Shaping a helical minibinder against an ArsR family regulator

How can a pair of helices cover a greasy patch of protein while also suiting the polar and charged groups around it? That is the problem posed by this site on an ArsR family transcriptional regulator from Halobellus, where leucines and aromatic rings lie beside acidic and hydrogen-bonding side chains.

Target: MNERLSVSSFDEQLTAISNLERRRLLLALLNATRNGGLPLDAGAIESDIDERRRRIQLTHVHLPKLVSGGYVDQPRKGSPDRQRLLVTDGPRFDEIRPLLELLEANRGLLPEDWK

Starting binder, 69 residues: MSEYEKELKEKKKLLKEYSKNAKELKKKIDDGEPKKEKKEKKRLIKILSKILKNKLKVVKKEMKEEKKS

Computed backbone of the complex, before any changes:
């Protein structure tokens, strides 16, 4: 059941969470998988960035990266002009779940600009 | 062996594997990433190393206490 975690797979996980918007999305997905909130509107997640700019970044940069890595699925392709950017956990989400849980459990050790 | 002890052993194994991988990544230079995300990844490795050290201490203490029961 448990696959060995290679350095390159771990590196992929760290890369996925090395951006604030991707980190917030993945942590929101973690909560949604537990509490039955899937599919999740990625556009509704709290952010300090202007809403239009954030939706462009999600559509063209962050969601493609997370989908390509297998951590997120988009059942329907999104665009910045759509009202909802619906996502679910992807086929590799369970690989990154323990790391996300570790970070969530240790929020007090995280810098303020990481929350 | 109890289910709780099995969970502690699996958690310890995962934390040790994360620690091994974090040490290995500290030694690497990754020229293919944007400079900003490379800096954030280095910060993440530092923070994660501190978290892992603390969690391993807690898990080891819990395993020791469970054996006394």
């Amino acid at each position: 059941m448990n696959e060995r975690l290679s350095v390159s797979s771990f590196d992929e996980q760290l890369t996925a969470i090395s951006n604030l918007e991707r980190r917030r999305l993945l942590l929101a997905l973690l909560n949604a998988t537990r509490n039955g909130g899937l599919p999740l509107d990625a556009g509704a997640i709290e952010s300090d960035i202007d809403e239009r700019r954030r939706r462009i970044q999600l559509t063209h940069v962050h969601l493609p990266k997370l989908v390509s890595g297998g951590y997120v699925d988009q059942p329907r392709k999104g665009s910045p002009d759509r009202q909802r950017l619906l996502v679910t956990d992807g086929p590799r989400f369970d690989e990154i779940r323990p790391l996300l849980e570790l970070l969530e459990a240790n929020r007090g050790l995280l810098p303020e600009d990481w929350k | 062996m109890s289910e709780y002890e099995k969970e502690l052993k699996e958690k310890k194994k995962l934390l040790k594997e994360y620690s091994k991988n974090a040490k290995e990544l500290k030694k690497k230079i990754d020229d293919g990433e944007p400079k900003k995300e490379k800096k954030e990844k280095k910060r993440l490795i530092k923070i994660l190393s501190k978290i892992l050290k603390n969690k391993l201490k807690v898990v080891k203490k819990e395993m020791k206490e469970e054996k006394k029961s």

All structures and verdicts on binding here come from computation, not experiment. Each candidate is made from the best design so far, the incumbent, and compared with it. Changes are always in the binder, and the target's residues are marked as such.

Candidate 1. On helix 2, I51 rests against target L102, N106 and L109, and L52 against target L102. What do I51->A and L52->M do? Prediction: the candidate ranks worse and is dropped. M52 still meets target L102, but A51 reaches only target N106. Alanine is probably too short to cover the leucines, though methionine may share the blame.

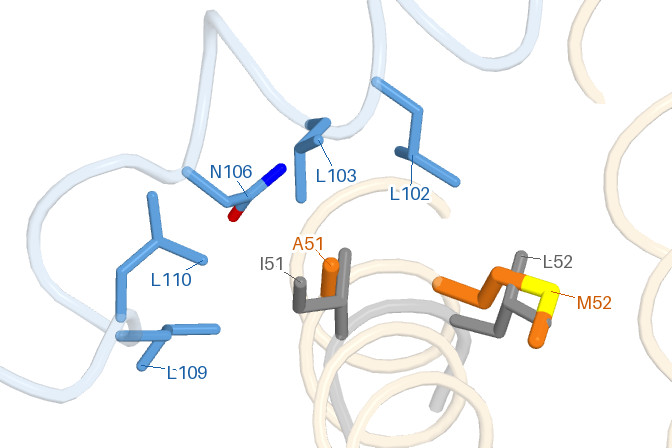
I51->A and L52->M near target L102, N106 and L109, with old side chains gray, new ones orange and target residues blue. The close-ups each come from a single predicted structure, whose polar contacts are dashed; some don't hold up in repeat predictions, and the text doesn't count them.

Candidate 2. K50 has no steady partner, while I51 lies on target L102, N106 and L109. How do the aromatic changes K50->W and I51->Y fare? Prediction: they rank far lower, with no reliable binding arrangement. Tyrosine may crowd the site, but there are no trustworthy contacts to check.

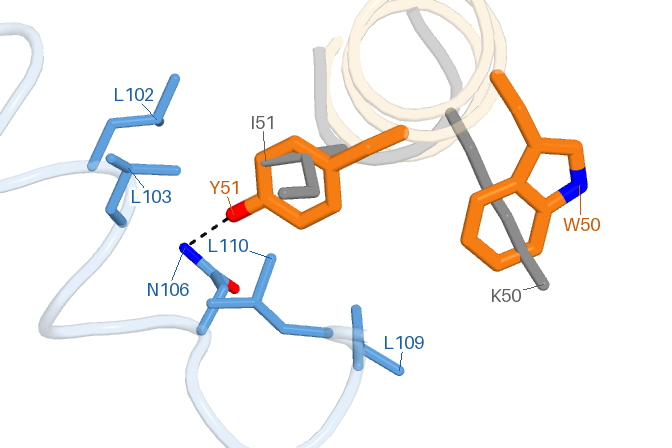
K50->W and I51->Y near target L102, N106 and L109.

Candidate 3. Also on helix 2, E40 touches target S18 and hydrogen-bonds to target W114, close to the like charge of target D113. L48 sits on target L99. What follows from E40->V and L48->M? Prediction: the modelled interface deteriorates sharply. V40 keeps only target S18, while M48 spreads over target L99, L102 and L103. The lost hydrogen bond or a poorer fit at 48 could be responsible, and wider contact does not make up for it.

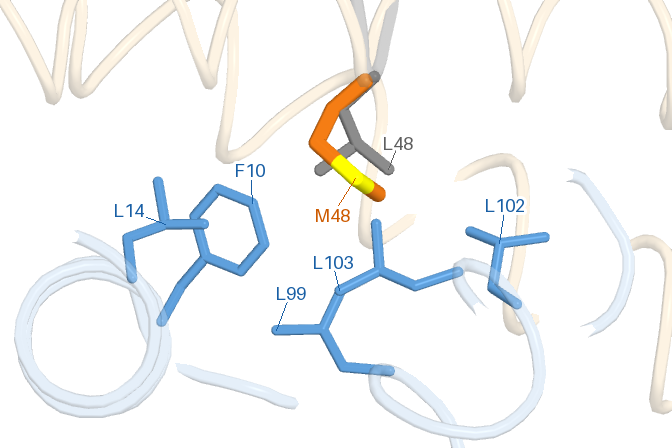
L48->M among target L99, L102 and L103.

Candidate 4. D30, in the loop, has no lasting target contact, and E40 meets target S18 and W114. What about D30->R with E40->H? Prediction: the pair ranks far worse, and the binder cannot be placed with confidence. Both changes remove negative charge, but the cause remains unknown.

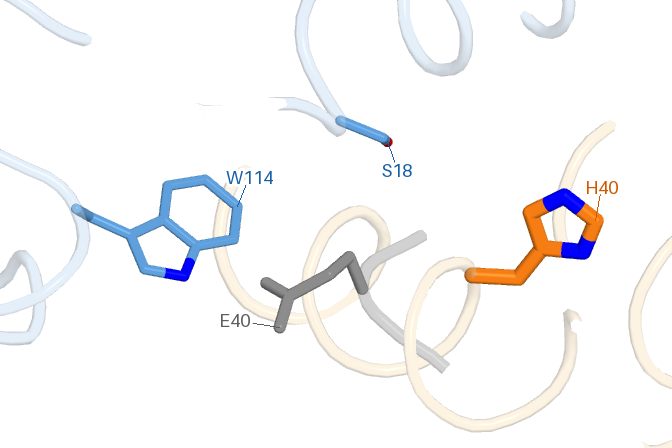
E40->H near target S18 and W114, laid onto the incumbent's pose.

Candidate 5. E24 on helix 1 touches target V7, and E37 on helix 2 forms a salt bridge with target R22. What happens with E24->K and E37->A? Prediction: the candidate ranks far lower and has no dependable pose. Charge reversal at 24 and the removal of a salt-bridge partner are both possible causes.

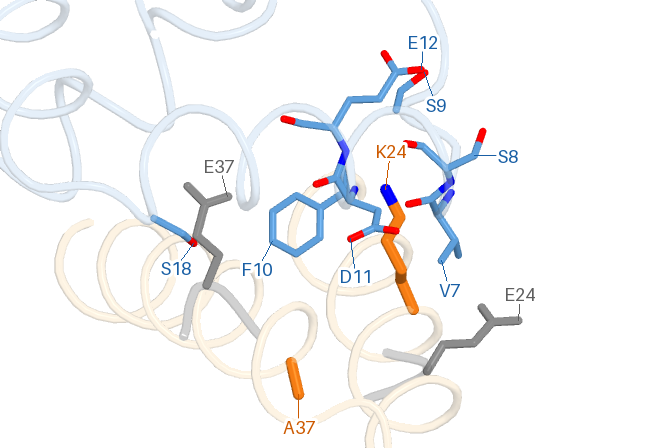
E24->K and E37->A with target V7, D11 and S18, laid onto the incumbent's pose.

Candidate 6. On helix 1, A22 only grazes target F10, while L25 lies against target V7, F10 and D11. What comes of A22->V and L25->I? Prediction: the modelled interface improves, making this the incumbent. V22 now packs against target F10, and I25 meets target F10, D11 and L14. The branched side chains plausibly fit this hydrophobic patch more closely, although a few contacts elsewhere disappear.

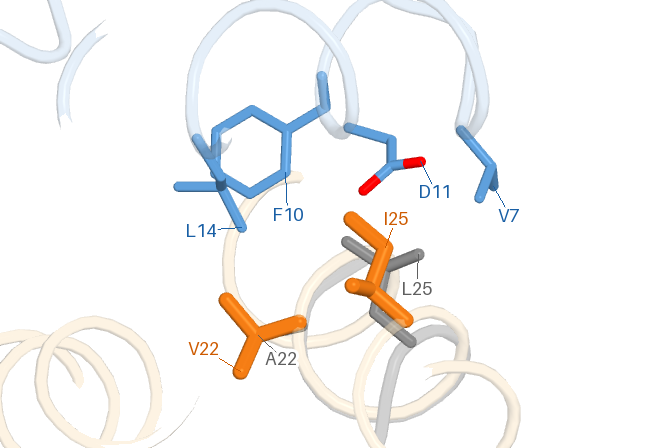
A22->V and L25->I beside target V7, F10, D11 and L14.

Candidate 7. In this incumbent, E40 touches target S18, and L48 meets target F10 and L99. How do E40->Q and L48->I compare? Prediction: the ranking is about level, so neither is kept. Q40 brushes target S18 and W114, and I48 shifts to target L103. Helix 1 loses contacts with target L102 while others form elsewhere, so gains and losses may cancel.

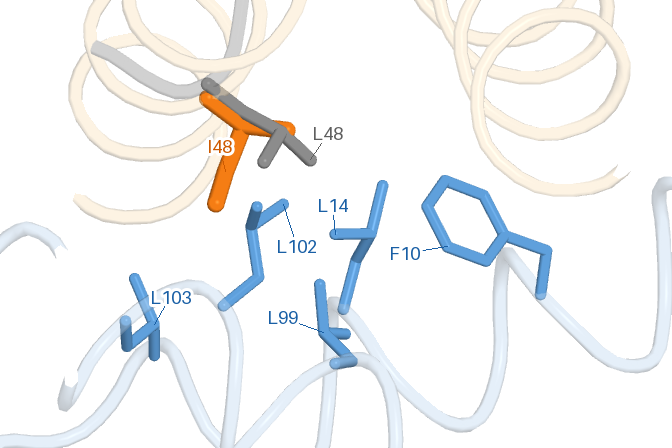
L48->I among target F10, L99 and L103.

Candidate 8. E40 rests on target S18, and neighbouring K41 forms a salt bridge with target D11 and a hydrogen bond with target T15. What is the effect of E40->A and K41->E? Prediction: this candidate ranks worse. A40 has no steady partner, and E41 puts negative charge beside target D11. Trading attraction for repulsion is the likeliest explanation, though it is not tested alone.

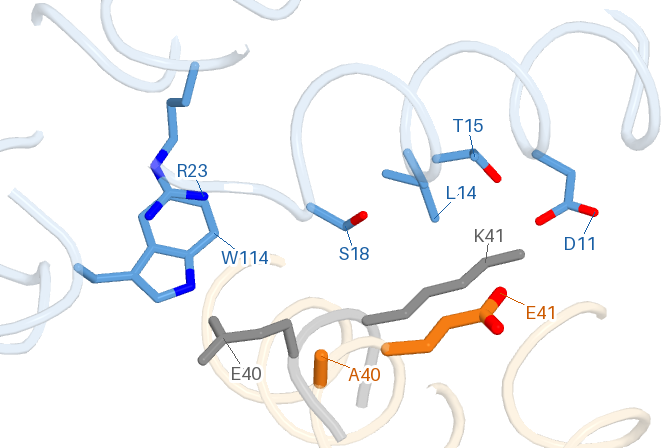
E40->A and K41->E near target D11, T15 and S18.

Candidate 9. E5 on helix 1 makes no steady target contact, and E40 touches target S18. Where do E5->M and E40->Q lead? Prediction: the candidate ranks higher and becomes the incumbent. M5 makes no steady contact either, and Q40 stays on target S18. Binder R43 regains target P111, and binder L44 adds target S18. A neutral amide may be more comfortable near target D113, but an indirect effect of M5 is possible.

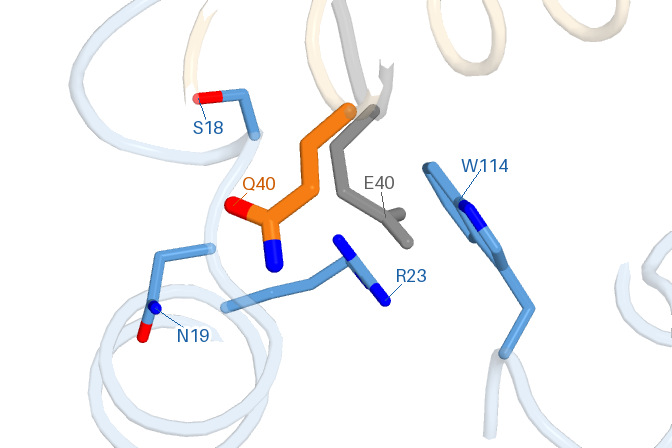
E40->Q near target S18, N19 and W114.

Candidate 10. L48 contacts target F10 and L99, and I51 contacts target L102, N106 and L109. What do the conservative changes L48->I and I51->V bring? Prediction: the modelled interface deteriorates greatly. V51 keeps the same partners, while I48 leaves its own for target L103. That shift also occurs in candidate 7 without a net penalty, so the accompanying changes seem to matter.

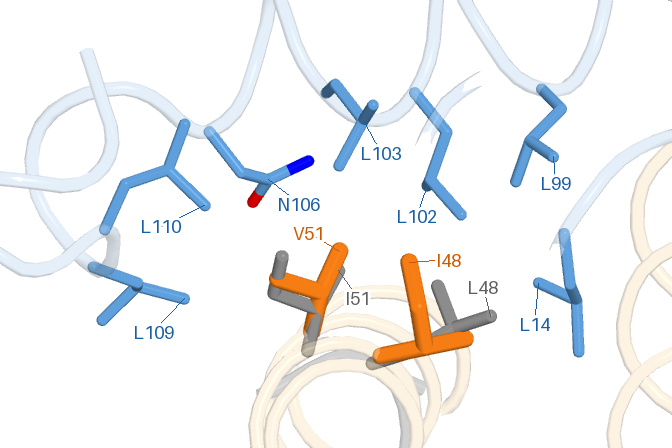
L48->I and I51->V near target L99, L102, L103, N106 and L109.

Candidate 11. E17 on helix 1 skims target L5, and E37 now forms salt bridges with target R22 and K65. How does the binder respond to E17->Q and E37->A? Prediction: its rank is essentially unchanged, and the incumbent stays. Q17 settles on target L5, while A37 has no steady contact. The salt bridges look dispensable here, which casts suspicion on E24->K in candidate 5, albeit in a different background.

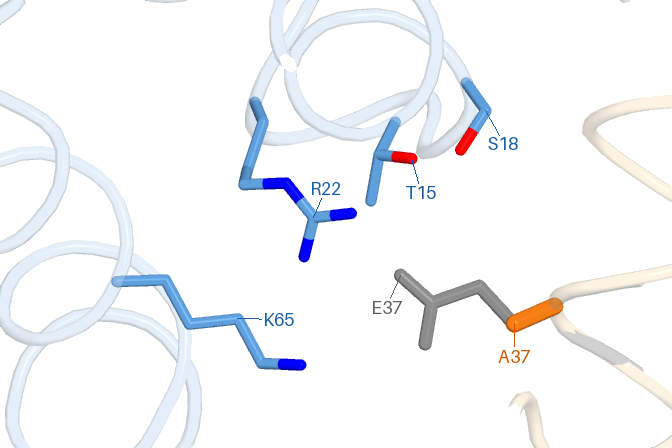
E37->A near target R22 and K65.

Candidate 12. E37 pairs with target R22 and K65, and L48 lies on target F10 and L99. What results from E37->K and L48->N? Prediction: the candidate ranks far worse, with no credible placement on the target. Lysine would face positive charges and asparagine would put a polar group in a greasy patch, so either could be at fault.

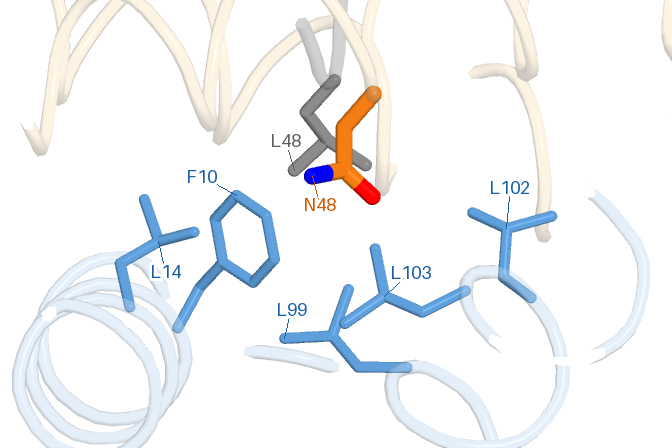
L48->N among target F10, L99 and L102.

Candidate 13. Y18 on helix 1 covers target L5, F10, L99 and L102 and hydrogen-bonds to the backbone of target L99. L44 on helix 2 meets target L14, I17, S18 and W114. What do Y18->M and L44->M offer? Prediction: the two designs rank about equally, and the incumbent remains. M18 touches target F10, P98 and L99, and M44 keeps target I17 and W114. Hydrophobic bulk appears to suffice, even without the tyrosine's hydrogen bond.

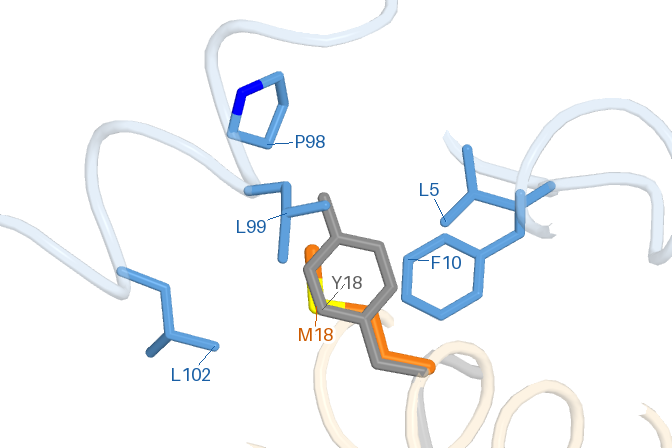
Y18->M near target L5, F10, P98, L99 and L102.

Candidate 14. I25 currently touches target V7, F10, D11 and L14, while L44 sits on target L14, I17, S18 and W114. What about I25->L with L44->D? Prediction: they rank far lower. L25 retains only target F10 and D11. D44 hydrogen-bonds to target S18 and touches target W114, but loses target L14 and I17. A charge in this largely nonpolar spot is probably costly, and undoing I25 may add to the loss.

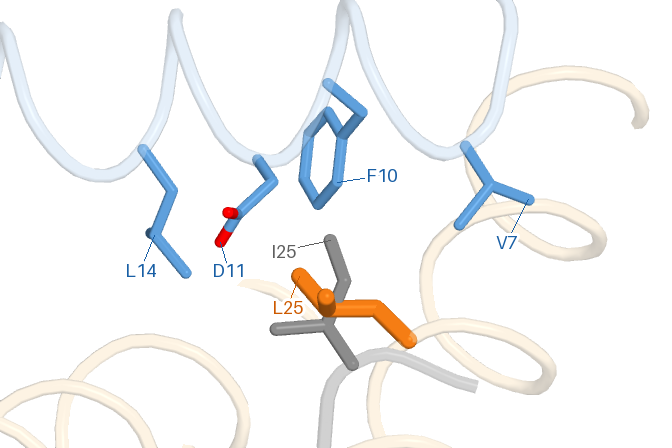
I25->L beside target V7, F10, D11 and L14.

Candidate 15. L44 has those same partners, and I51 meets target L102, N106 and L109. How does L44->D fare alongside I51->V? Prediction: the modelled interface again deteriorates badly. V51 holds its contacts, and D44 hydrogen-bonds to target S18 and W114. As the change shared with candidate 14, aspartate is the chief suspect: its hydrogen bonds seem not to repay the lost hydrophobic packing.

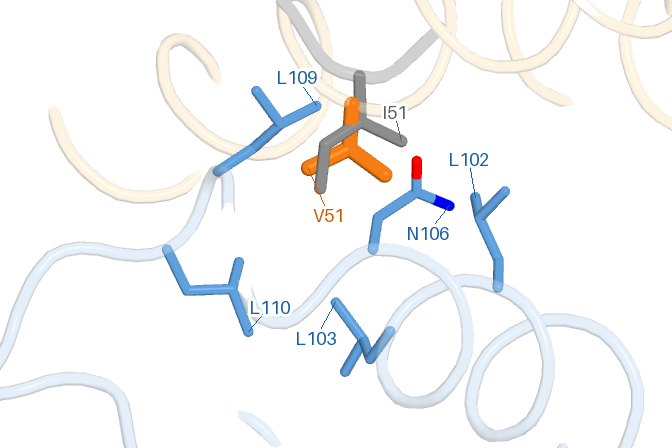
I51->V near target L102, N106 and L109.

Candidate 16. E24 touches target V7, and I47 on helix 2 lies against target P111 and W114. What follows from E24->D and I47->Q? Prediction: the candidate ranks far worse. Both new residues keep the old partners, though some contacts elsewhere vanish. Glutamine may suit the proline and tryptophan rings poorly, or aspartate may weaken helix 1; the contacts alone do not settle it.

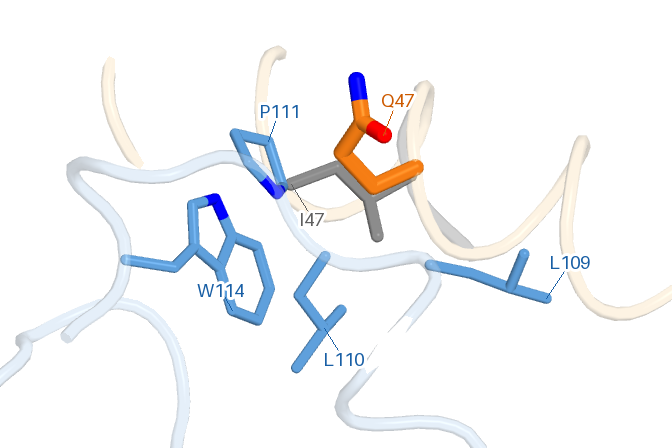
I47->Q against target P111 and W114.

Candidate 17. I51 lies on target L102, N106 and L109, while K55, a turn further along, only brushes target L102 and N106. What do I51->V and K55->S do? Prediction: this candidate ranks better and takes over as incumbent. V51 keeps its partners, and both S55 and binder N54 hydrogen-bond to target N106. Smaller side chains may let this end of the helix settle against the target. V51 also appears in two much poorer candidates, so serine or the pairing probably matters.

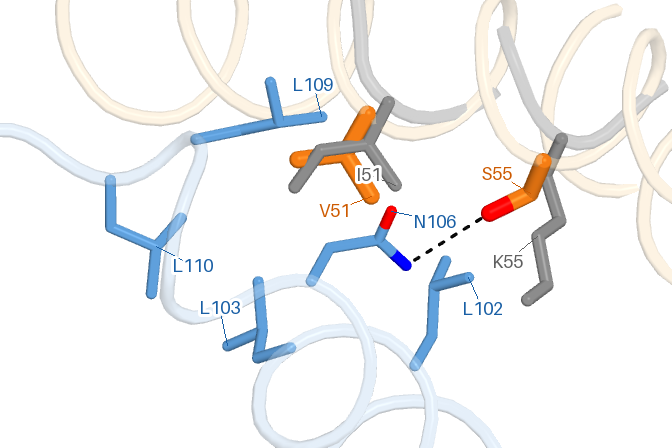
I51->V and K55->S near target L102, N106 and L109.

Candidate 18. E17 now rests on target L5, and V22 on target F10. What is the effect of E17->Q and V22->A? Prediction: the ranking hardly moves, and neither change is adopted. Q17 keeps target L5, while A22 only grazes target F10. Binder L48 picks up target F10, perhaps compensating.

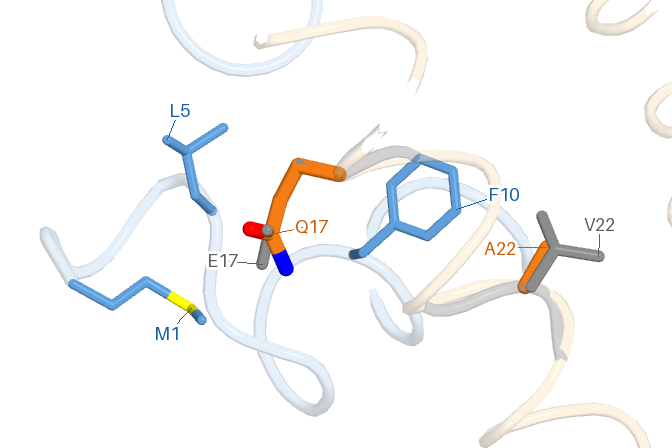
E17->Q and V22->A near target L5 and F10.

Candidate 19. V22 meets target F10, and Q40 touches target S18 and N19. How do V22->A and Q40->N compare? Prediction: the candidate ranks about the same, leaving the incumbent in place. A22 again makes scant contact with target F10, and the shorter N40 keeps only target S18. The tolerance of alanine hints that I25 matters more than V22 in candidate 6, though neither is tested alone.

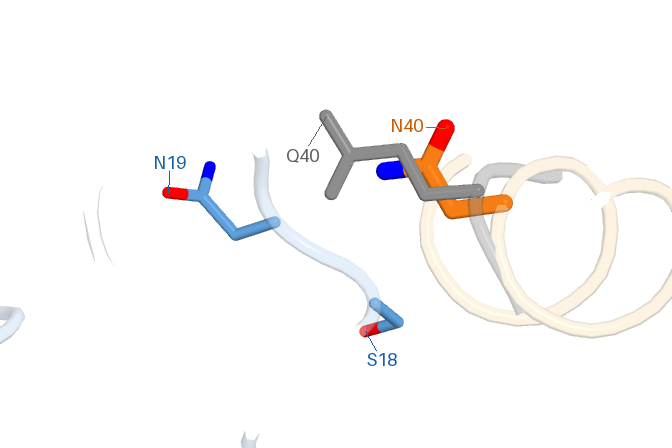
Q40->N near target S18 and N19.

The best design overall is candidate 17, which carries E5->M, A22->V, L25->I, E40->Q, I51->V and K55->S. It ranks far higher than the start, and its interface is predicted with confidence.

Final binder: MSEYMKELKEKKKLLKEYSKNVKEIKKKIDDGEPKKEKKQKKRLIKILSKVLKNSLKVVKKEMKEEKKS

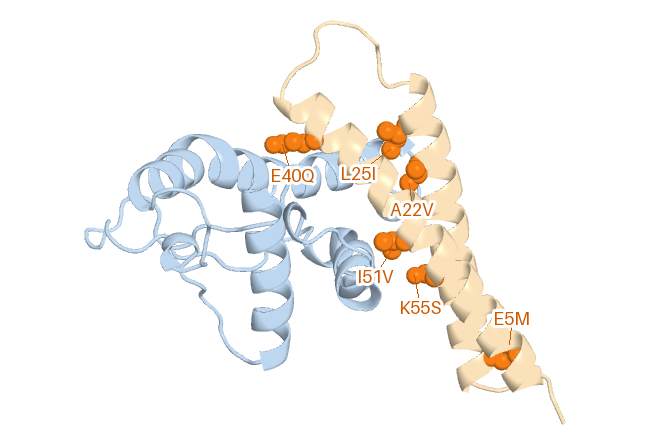
The final complex, with the target pale blue, the binder pale orange and side chains that differ from the start as orange spheres.

What does this target want? The predictions favor a continuous hydrophobic face across both helices. On helix 1, that means a large nonpolar side chain at 18 over target F10 and L99, and isoleucine at 25 against target F10 and L14, with valine or alanine at 22. On helix 2, they favor leucine or methionine at 44 and isoleucine at 47 around target W114, leucine at 48 on target L99, and a branched aliphatic residue at 51 across target L102 and L109.

Around that face, the predictions favor lysine at 41 opposite target D11, a neutral amide at 40 beside target S18, and serine at 55, paired with valine at 51, for a hydrogen bond to target N106. They argue against aspartate at 44, polar residues at 47 or 48, negative charge at 41, alanine or tyrosine at 51, and replacing glutamate at 24. Because every candidate combines changes, these preferences for individual positions remain inferences.